Student: One phenylalanine stands out on this target, a group 1 truncated hemoglobin from an Oxalobacteraceae bacterium: it sits in a helix, facing the last helix of a 72-residue minibinder.

The target is: MPSAIEQTIFDQYGGIPVVTEIVRDFYKRVMRRPNLRRYFLNVDVDHLIQHQIAFVSIAMGRMPHHYVGRNMRAAHQGRGITGASFNLMLELLSDTLNAHGFAENDVLQVLANVSTYKSQIVER

The starting binder is: SFVEMMINLLEMLKEDTDDEELKEFIEEMIEKLKEIRERLENGEESEEIEFEIDLISFLIMLVIIYMIRKNQ

Predicted starting complex, target first:
Amino acid sequence: MPSAIEQTIFDQYGGIPVVTEIVRDFYKRVMRRPNLRRYFLNVDVDHLIQHQIAFVSIAMGRMPHHYVGRNMRAAHQGRGITGASFNLMLELLSDTLNAHGFAENDVLQVLANVSTYKSQIVER
Amino acid sequence: SFVEMMINLLEMLKEDTDDEELKEFIEEMIEKLKEIRERLENGEESEEIEFEIDLISFLIMLVIIYMIRKNQ
């Protein structure tokens, strides 16, 4: 078997079309529950989803080479998040992936991939 | 505005958790969005603002997922 084919986690889970369906399905499930739906009463959910998919593509290793590498390294004028918040983001991401049944090795790979973009996400 | 909508959403989420670390995380996101709102009101446009909005939008989804799971 070609274990030498290095795939991003993004490719392994079906790329942007599948990520989009997962995010839309998440909100479909959320909107069925009144106690959750109330958060989104005044929310443009489609617009929110588009921004979320853009970042999920980064987290899963697809978009960032073109999107994030442009001016982000040179323009860190307090526009990222703190290192402490980056660490909490990784914990939340890990918890989310575990809850959706990702294998531990896949969880570690996603966390490692997001961590390669730490300098673009964290303010100095 | 979209940024104001995000702020209001985060305020509701902050109100509904008793996890102090998560509250501090949410407060940081709200503060960043208020900074973004001011920059947009001052006429700034940049790819960095778009990236920050993408990032915070993603963090909102993670917070919601976490709060749902914790209340299970």

Tutor: That is the target's Phe55. Every structure and outcome here is a computer prediction, not a measurement. Each candidate is compared with the parent sequence, the best so far, and its replacements carry forward only if it does better.

Student: Do S46Q, E50W and Y66I weaken or strengthen the binder's grip?

Tutor: They weaken it, by prediction. Loop position 46 and third-helix position 50 contribute little contact before or after. Ile66 still meets the target's Leu92, but may cover it less well than a ring.

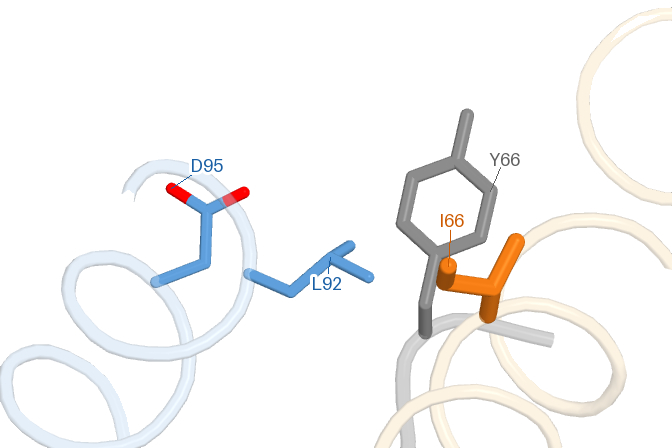
Y66I near target Leu92 and Asp95, with the old side chain gray, the new one orange and target residues blue. Throughout, dashed lines are the polar contacts of just the one model drawn; a bond that most other predictions lack is treated as absent in the text.

Student: Say what I53K, M61L and A68 in place of isoleucine, I68A, do to the interaction.

Tutor: They tighten the modelled interaction, and this becomes the parent sequence. All lie in the third helix. Lys53 still rests on the target's His51. Leu61 keeps target Phe26 and Gln52 while trading Val23 for Tyr27, and Ala68 leaves Leu36 for Phe26 and a backbone hydrogen bond to Arg33. Compact side chains may let the helix settle, though no single replacement can take the credit.

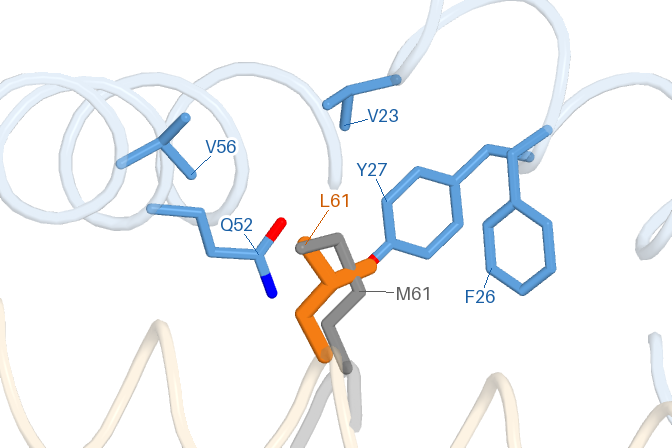
M61L among target Val23, Phe26, Tyr27 and Gln52.

Student: Rate F25T, F51M and K53Y: helpful, harmful or neutral?

Tutor: Neutral, as predicted. In the second helix, Thr25 exchanges the target's Ser85 and Leu88 for Ile81. Met51 gives up target Phe55 and Ile121 but keeps Tyr67, while Tyr53 stays on His51. The binder shifts, and new contacts may offset the lost rings.

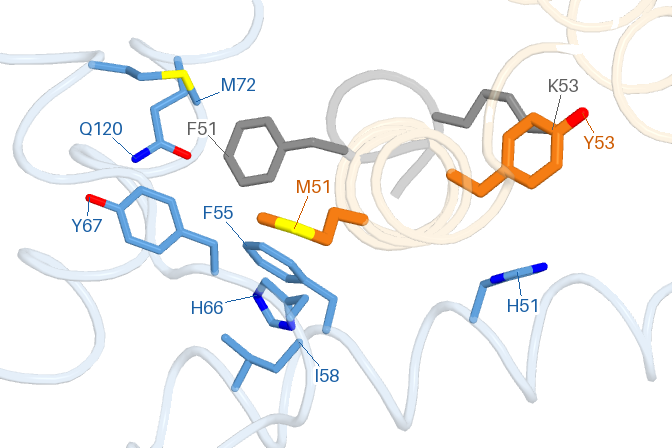
F51M and K53Y near target His51, Phe55, His66 and Tyr67.

Student: Is the grip weaker or stronger with E21R, E47W and S57W?

Tutor: Much weaker, in the model. Arg21 adds a salt bridge to the target's Glu91, and Trp47 lies against its Arg70 to Met72. Trp57 reaches target Tyr27, Phe40 and Leu48, while the binder's first helix loses contact with Phe40 and Leu48. The large ring probably crowds that helix out.

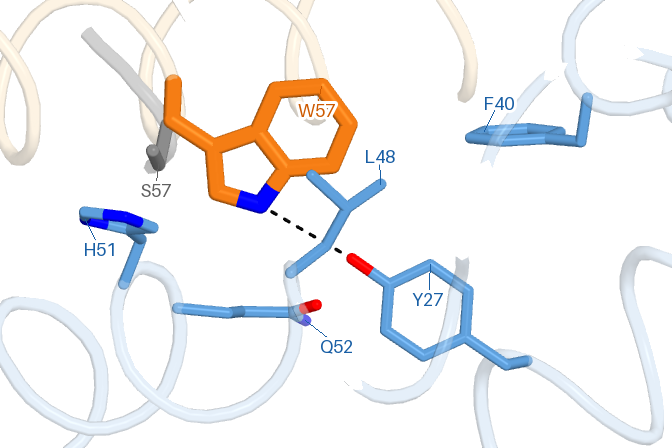
S57W among target Tyr27, Phe40, Leu48, His51 and Gln52.

Student: What do K53I, I64R and A68I do to the interaction?

Tutor: Nothing notable; the predicted interaction holds. Ile53 keeps the target's His51. Arg64 abandons target Phe26, Tyr27 and Phe40 for Val30, which Ile68 only grazes. The binder moves, and a new salt bridge from its Glu24 to target Arg124 may help compensate.

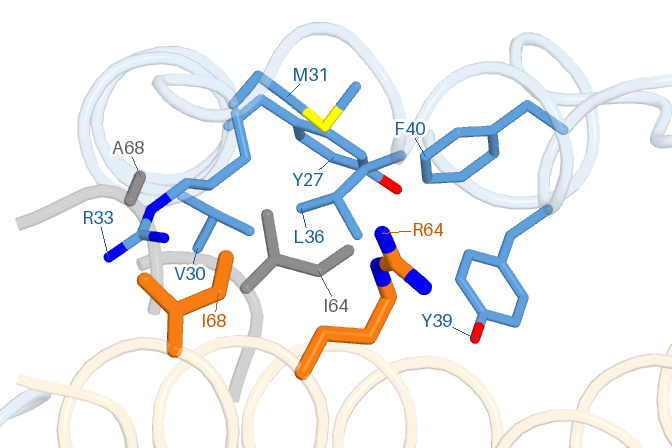
I64R and A68I near target Tyr27, Val30 and Phe40.

Student: How do E21D and E28I rate?

Tutor: They help the computed binding, giving a new parent sequence. Both lie in the second helix. Position 21 moves from the target's Leu88 to Thr82. Ile28 gives up glutamate's hydrogen bonds to target Thr82 and Ser85 and meets Val122, a natural partner for a nonpolar side chain. The binder repositions, bringing its Phe25 to target Lys118 and its Lys32 to Ile121, so the gain may come from the whole rearrangement.

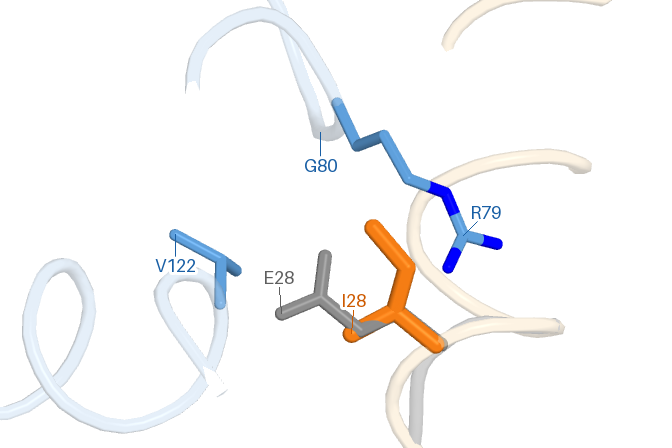
E28I near target Arg79, Gly80 and Val122, with the old binder laid onto the new pose.

Student: Do M5Q and I64M weaken or strengthen the grip?

Tutor: Neither; the predicted grip is essentially unchanged. In the first helix, Gln5 keeps the target's Val43 and trades Leu48 for a hydrogen bond to the Asp44 backbone. Met64, still nonpolar, keeps target Tyr39 and Phe40 and swaps Leu36 for Val30.

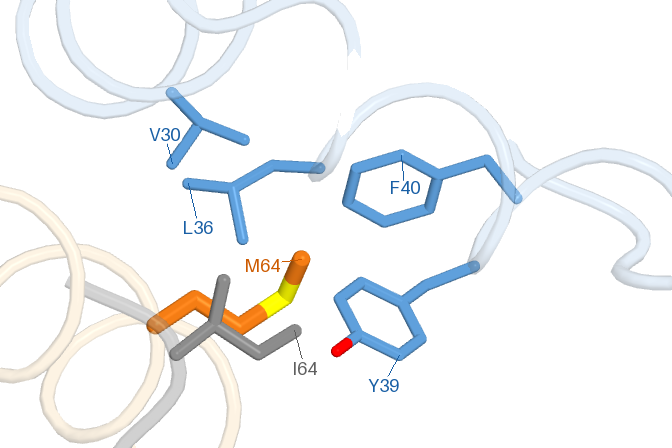
I64M among target Val30, Leu36, Tyr39 and Phe40.

Student: Say what M6Y, M12Q and L55Y do.

Tutor: They loosen the modelled interaction greatly. Tyr6 and Gln12 retain the target's Leu48 and Tyr39, respectively. Tyr55 stays on target Phe55 and Ile121 but swaps Tyr117 for Met72, and the binder's Phe2 and Met5 lose Leu48. Either tyrosine may be too bulky for its place.

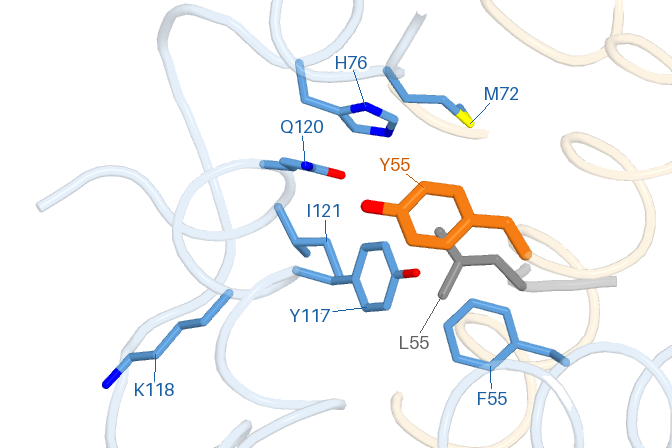
L55Y among target Phe55, Met72, Tyr117 and Ile121.

Student: Rate D21H and L61K.

Tutor: They hurt predicted binding badly, and no reliable pose emerges, so the new contacts are unknown. Asp21 touches the target's Thr82 in the parent sequence, while Leu61 nestles against its Phe26, Tyr27 and Gln52. Burying a lysine's charge there is the likelier problem.

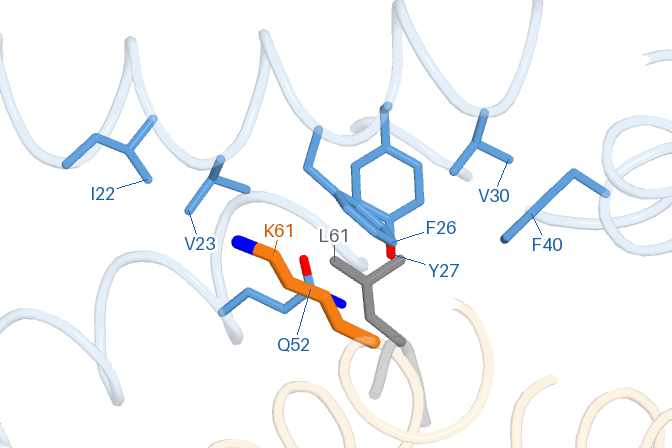
L61K near target Phe26, Tyr27 and Gln52.

Student: Weaker or stronger with F25Y, D54Q and S57A?

Tutor: Neither; the computed grip is about the same. Tyr25 keeps the target's Met89, Lys118 and Val122. Gln54 loses aspartate's hydrogen bond to target His51 but still lies against it and Phe55. Ala57 keeps the bond to target Gln52, which uses the backbone and needs no hydroxyl.

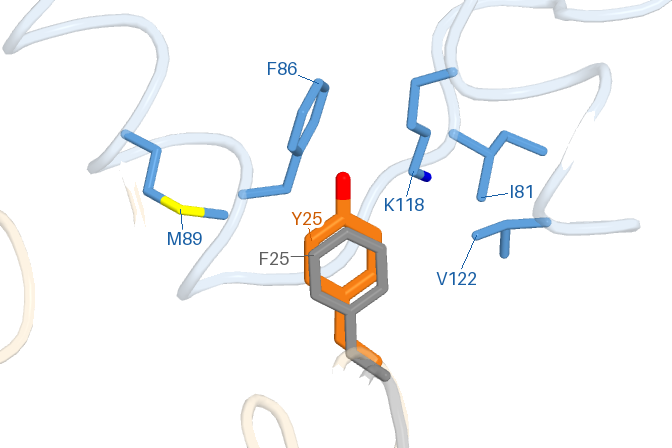
F25Y among target Phe86, Met89, Lys118 and Val122.

Student: What do S57E, I64L and A68Y do to the interaction?

Tutor: It is predicted to loosen sharply. Leu64 loses the target's Leu36, while Tyr68 touches Leu36 and Arg33. Glu57 brings a charge against target Leu48 and His51, and the binder's Phe2, Met5 and Lys53 lose contacts there. As with tryptophan, position 57 may be short of room.

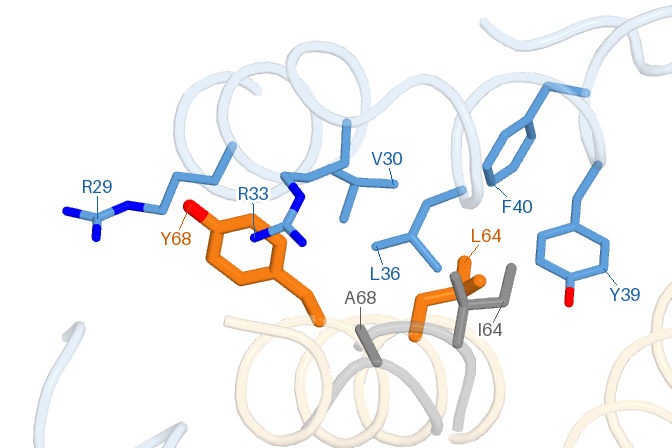
I64L and A68Y near target Arg33, Leu36, Tyr39 and Phe40.

Student: Do F2L, F51R and L55I help or hurt?

Tutor: They are neutral in the model. Leu2 keeps the target's Leu48 and His51, and Arg51 keeps its Tyr67 and Tyr117 while losing Phe55. Ile55 preserves leucine's partners, target Phe55, Tyr117 and Ile121, as suits a side chain of similar size.

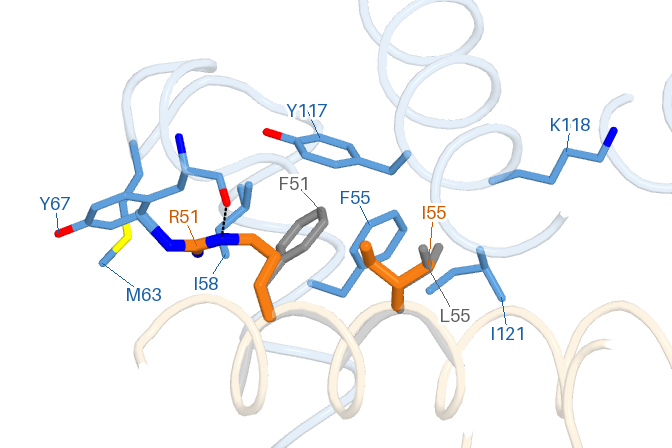
F51R and L55I near target Phe55, Tyr67, Tyr117 and Ile121.

Student: Do M6F, E31D and L61Y weaken or strengthen the grip?

Tutor: They weaken the predicted grip severely. Phe6 stays on the target's Leu48, and position 31 has no lasting contact either way. Tyr61 trades target Gln52 for Val30, and the binder's Ile65 loses Phe26. The ring may overfill leucine's space, although Phe6 could share the blame.

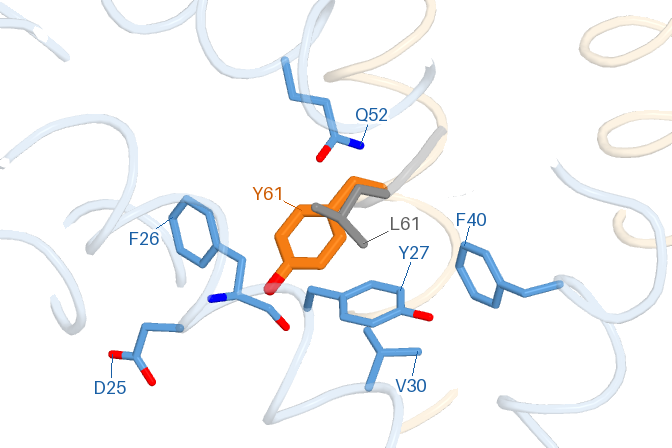
L61Y among target Phe26, Tyr27, Val30 and Gln52.

Student: Say what D54Y and A68G do.

Tutor: Little; the modelled interaction holds. Tyr54 loses the hydrogen bond to the target's His51 but spreads onto its Ala54 and Ile58, again suggesting that bond is dispensable. Gly68 exchanges target Leu36 for a backbone hydrogen bond to Arg33.

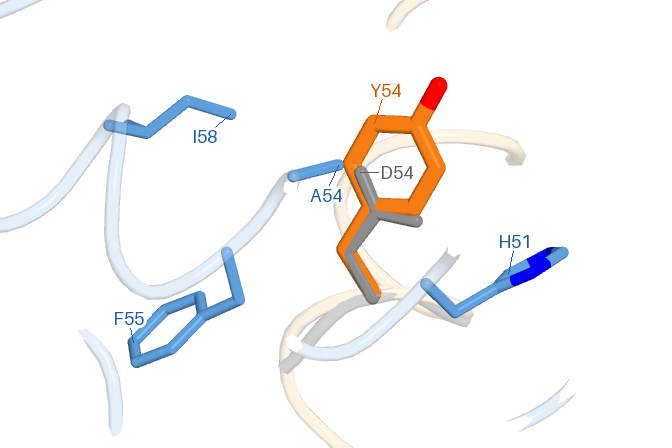
D54Y against target His51, Ala54, Phe55 and Ile58.

Student: Rate E47L, K53L and Y66N.

Tutor: They hurt computed binding heavily. Leu47 finds no steady partner, and Leu53 keeps the target's His51. Asn66 hydrogen-bonds to target Gly80, Thr82 and Ser85 but gives up tyrosine's contact with Leu88 and Met89. Polar bonds probably cannot make up for that nonpolar cover.

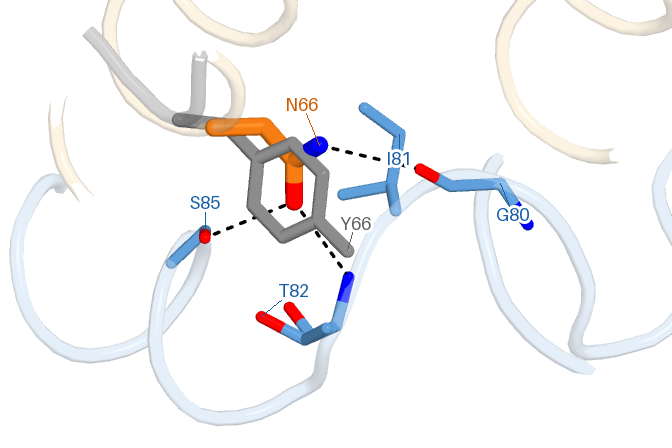
Y66N near target Gly80, Ile81, Thr82 and Ser85, with the old binder laid onto the new pose.

Student: Is the grip weaker or stronger with E50R, F58W and V63A?

Tutor: Far weaker, by prediction. Arg50 has no steady contact, and Ala63 loses the target's Met89. Trp58 keeps target Phe26, Phe55, Val56 and Leu93 and adds Gln52 and Met89. Those additions may reflect crowding, though the space left by valine could matter too.

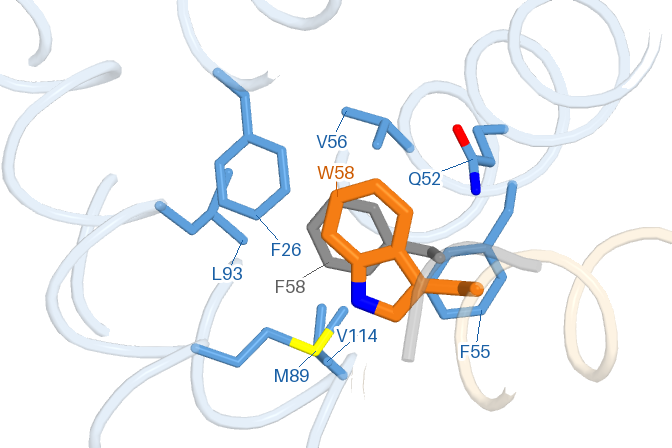
F58W among target Phe26, Phe55, Val56, Met89 and Leu93.

Student: What do E24R, Y66F and R69F do to the interaction?

Tutor: Nothing notable is predicted. Position 24 stays clear of the target. Phe66 loses the hydrogen bond to target Ser85 but still covers Ser85, Leu88 and Met89, suggesting the ring matters more than the hydroxyl. Phe69 gives up a salt bridge with target Glu91 and moves from Leu92 to Leu88.

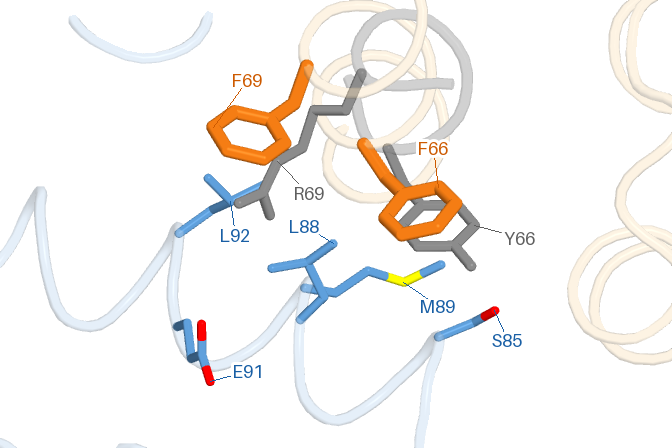
Y66F and R69F near target Ser85, Leu88, Met89, Glu91 and Leu92.

Student: Which design is best overall?

Tutor: The one carrying I53K, M61L, I68A, E21D and E28I. It is predicted to bind far better than the start, with a confidently modelled interface.

Its sequence is: SFVEMMINLLEMLKEDTDDEDLKEFIEIMIEKLKEIRERLENGEESEEIEFEKDLISFLILLVIIYMARKNQ

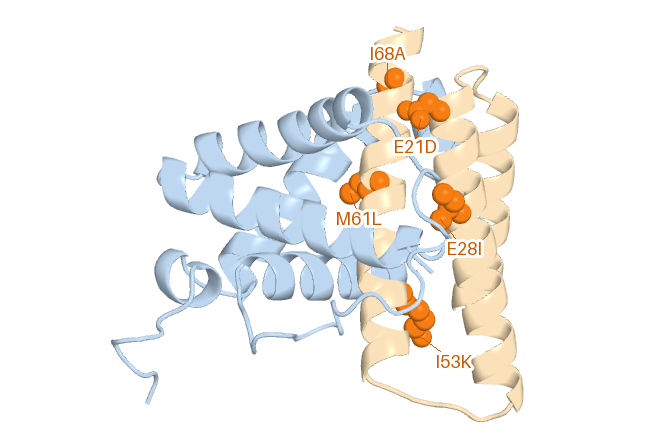
The whole final complex, target pale blue and binder pale orange, with side chains that differ from the start as orange spheres.

Student: So what does this target want from a binder?

Tutor: The predictions favor a closely fitted, nonpolar third helix, though replacements made together leave individual roles inferred. The binder's Phe58 and Leu61 sit against target Phe26, leucine or isoleucine at 55 meets target Phe55, Tyr117 and Ile121, and Val63 and an aromatic ring at 66 cover target Met89. Position 57 is best kept small. On the flanks, the first helix covers target Tyr39 and Leu48, and Ile28 meets target Val122. Binder positions 25, 51, 53, 54 and 64 accept varied side chains.

The predictions argue against larger rings at 55, 57, 58 and 61, charge at 57 or 61, and losing the ring at 66, and they call for caution with rings at 6 and 68. Extra contacts or hydrogen bonds seem to count for little when the helices no longer fit.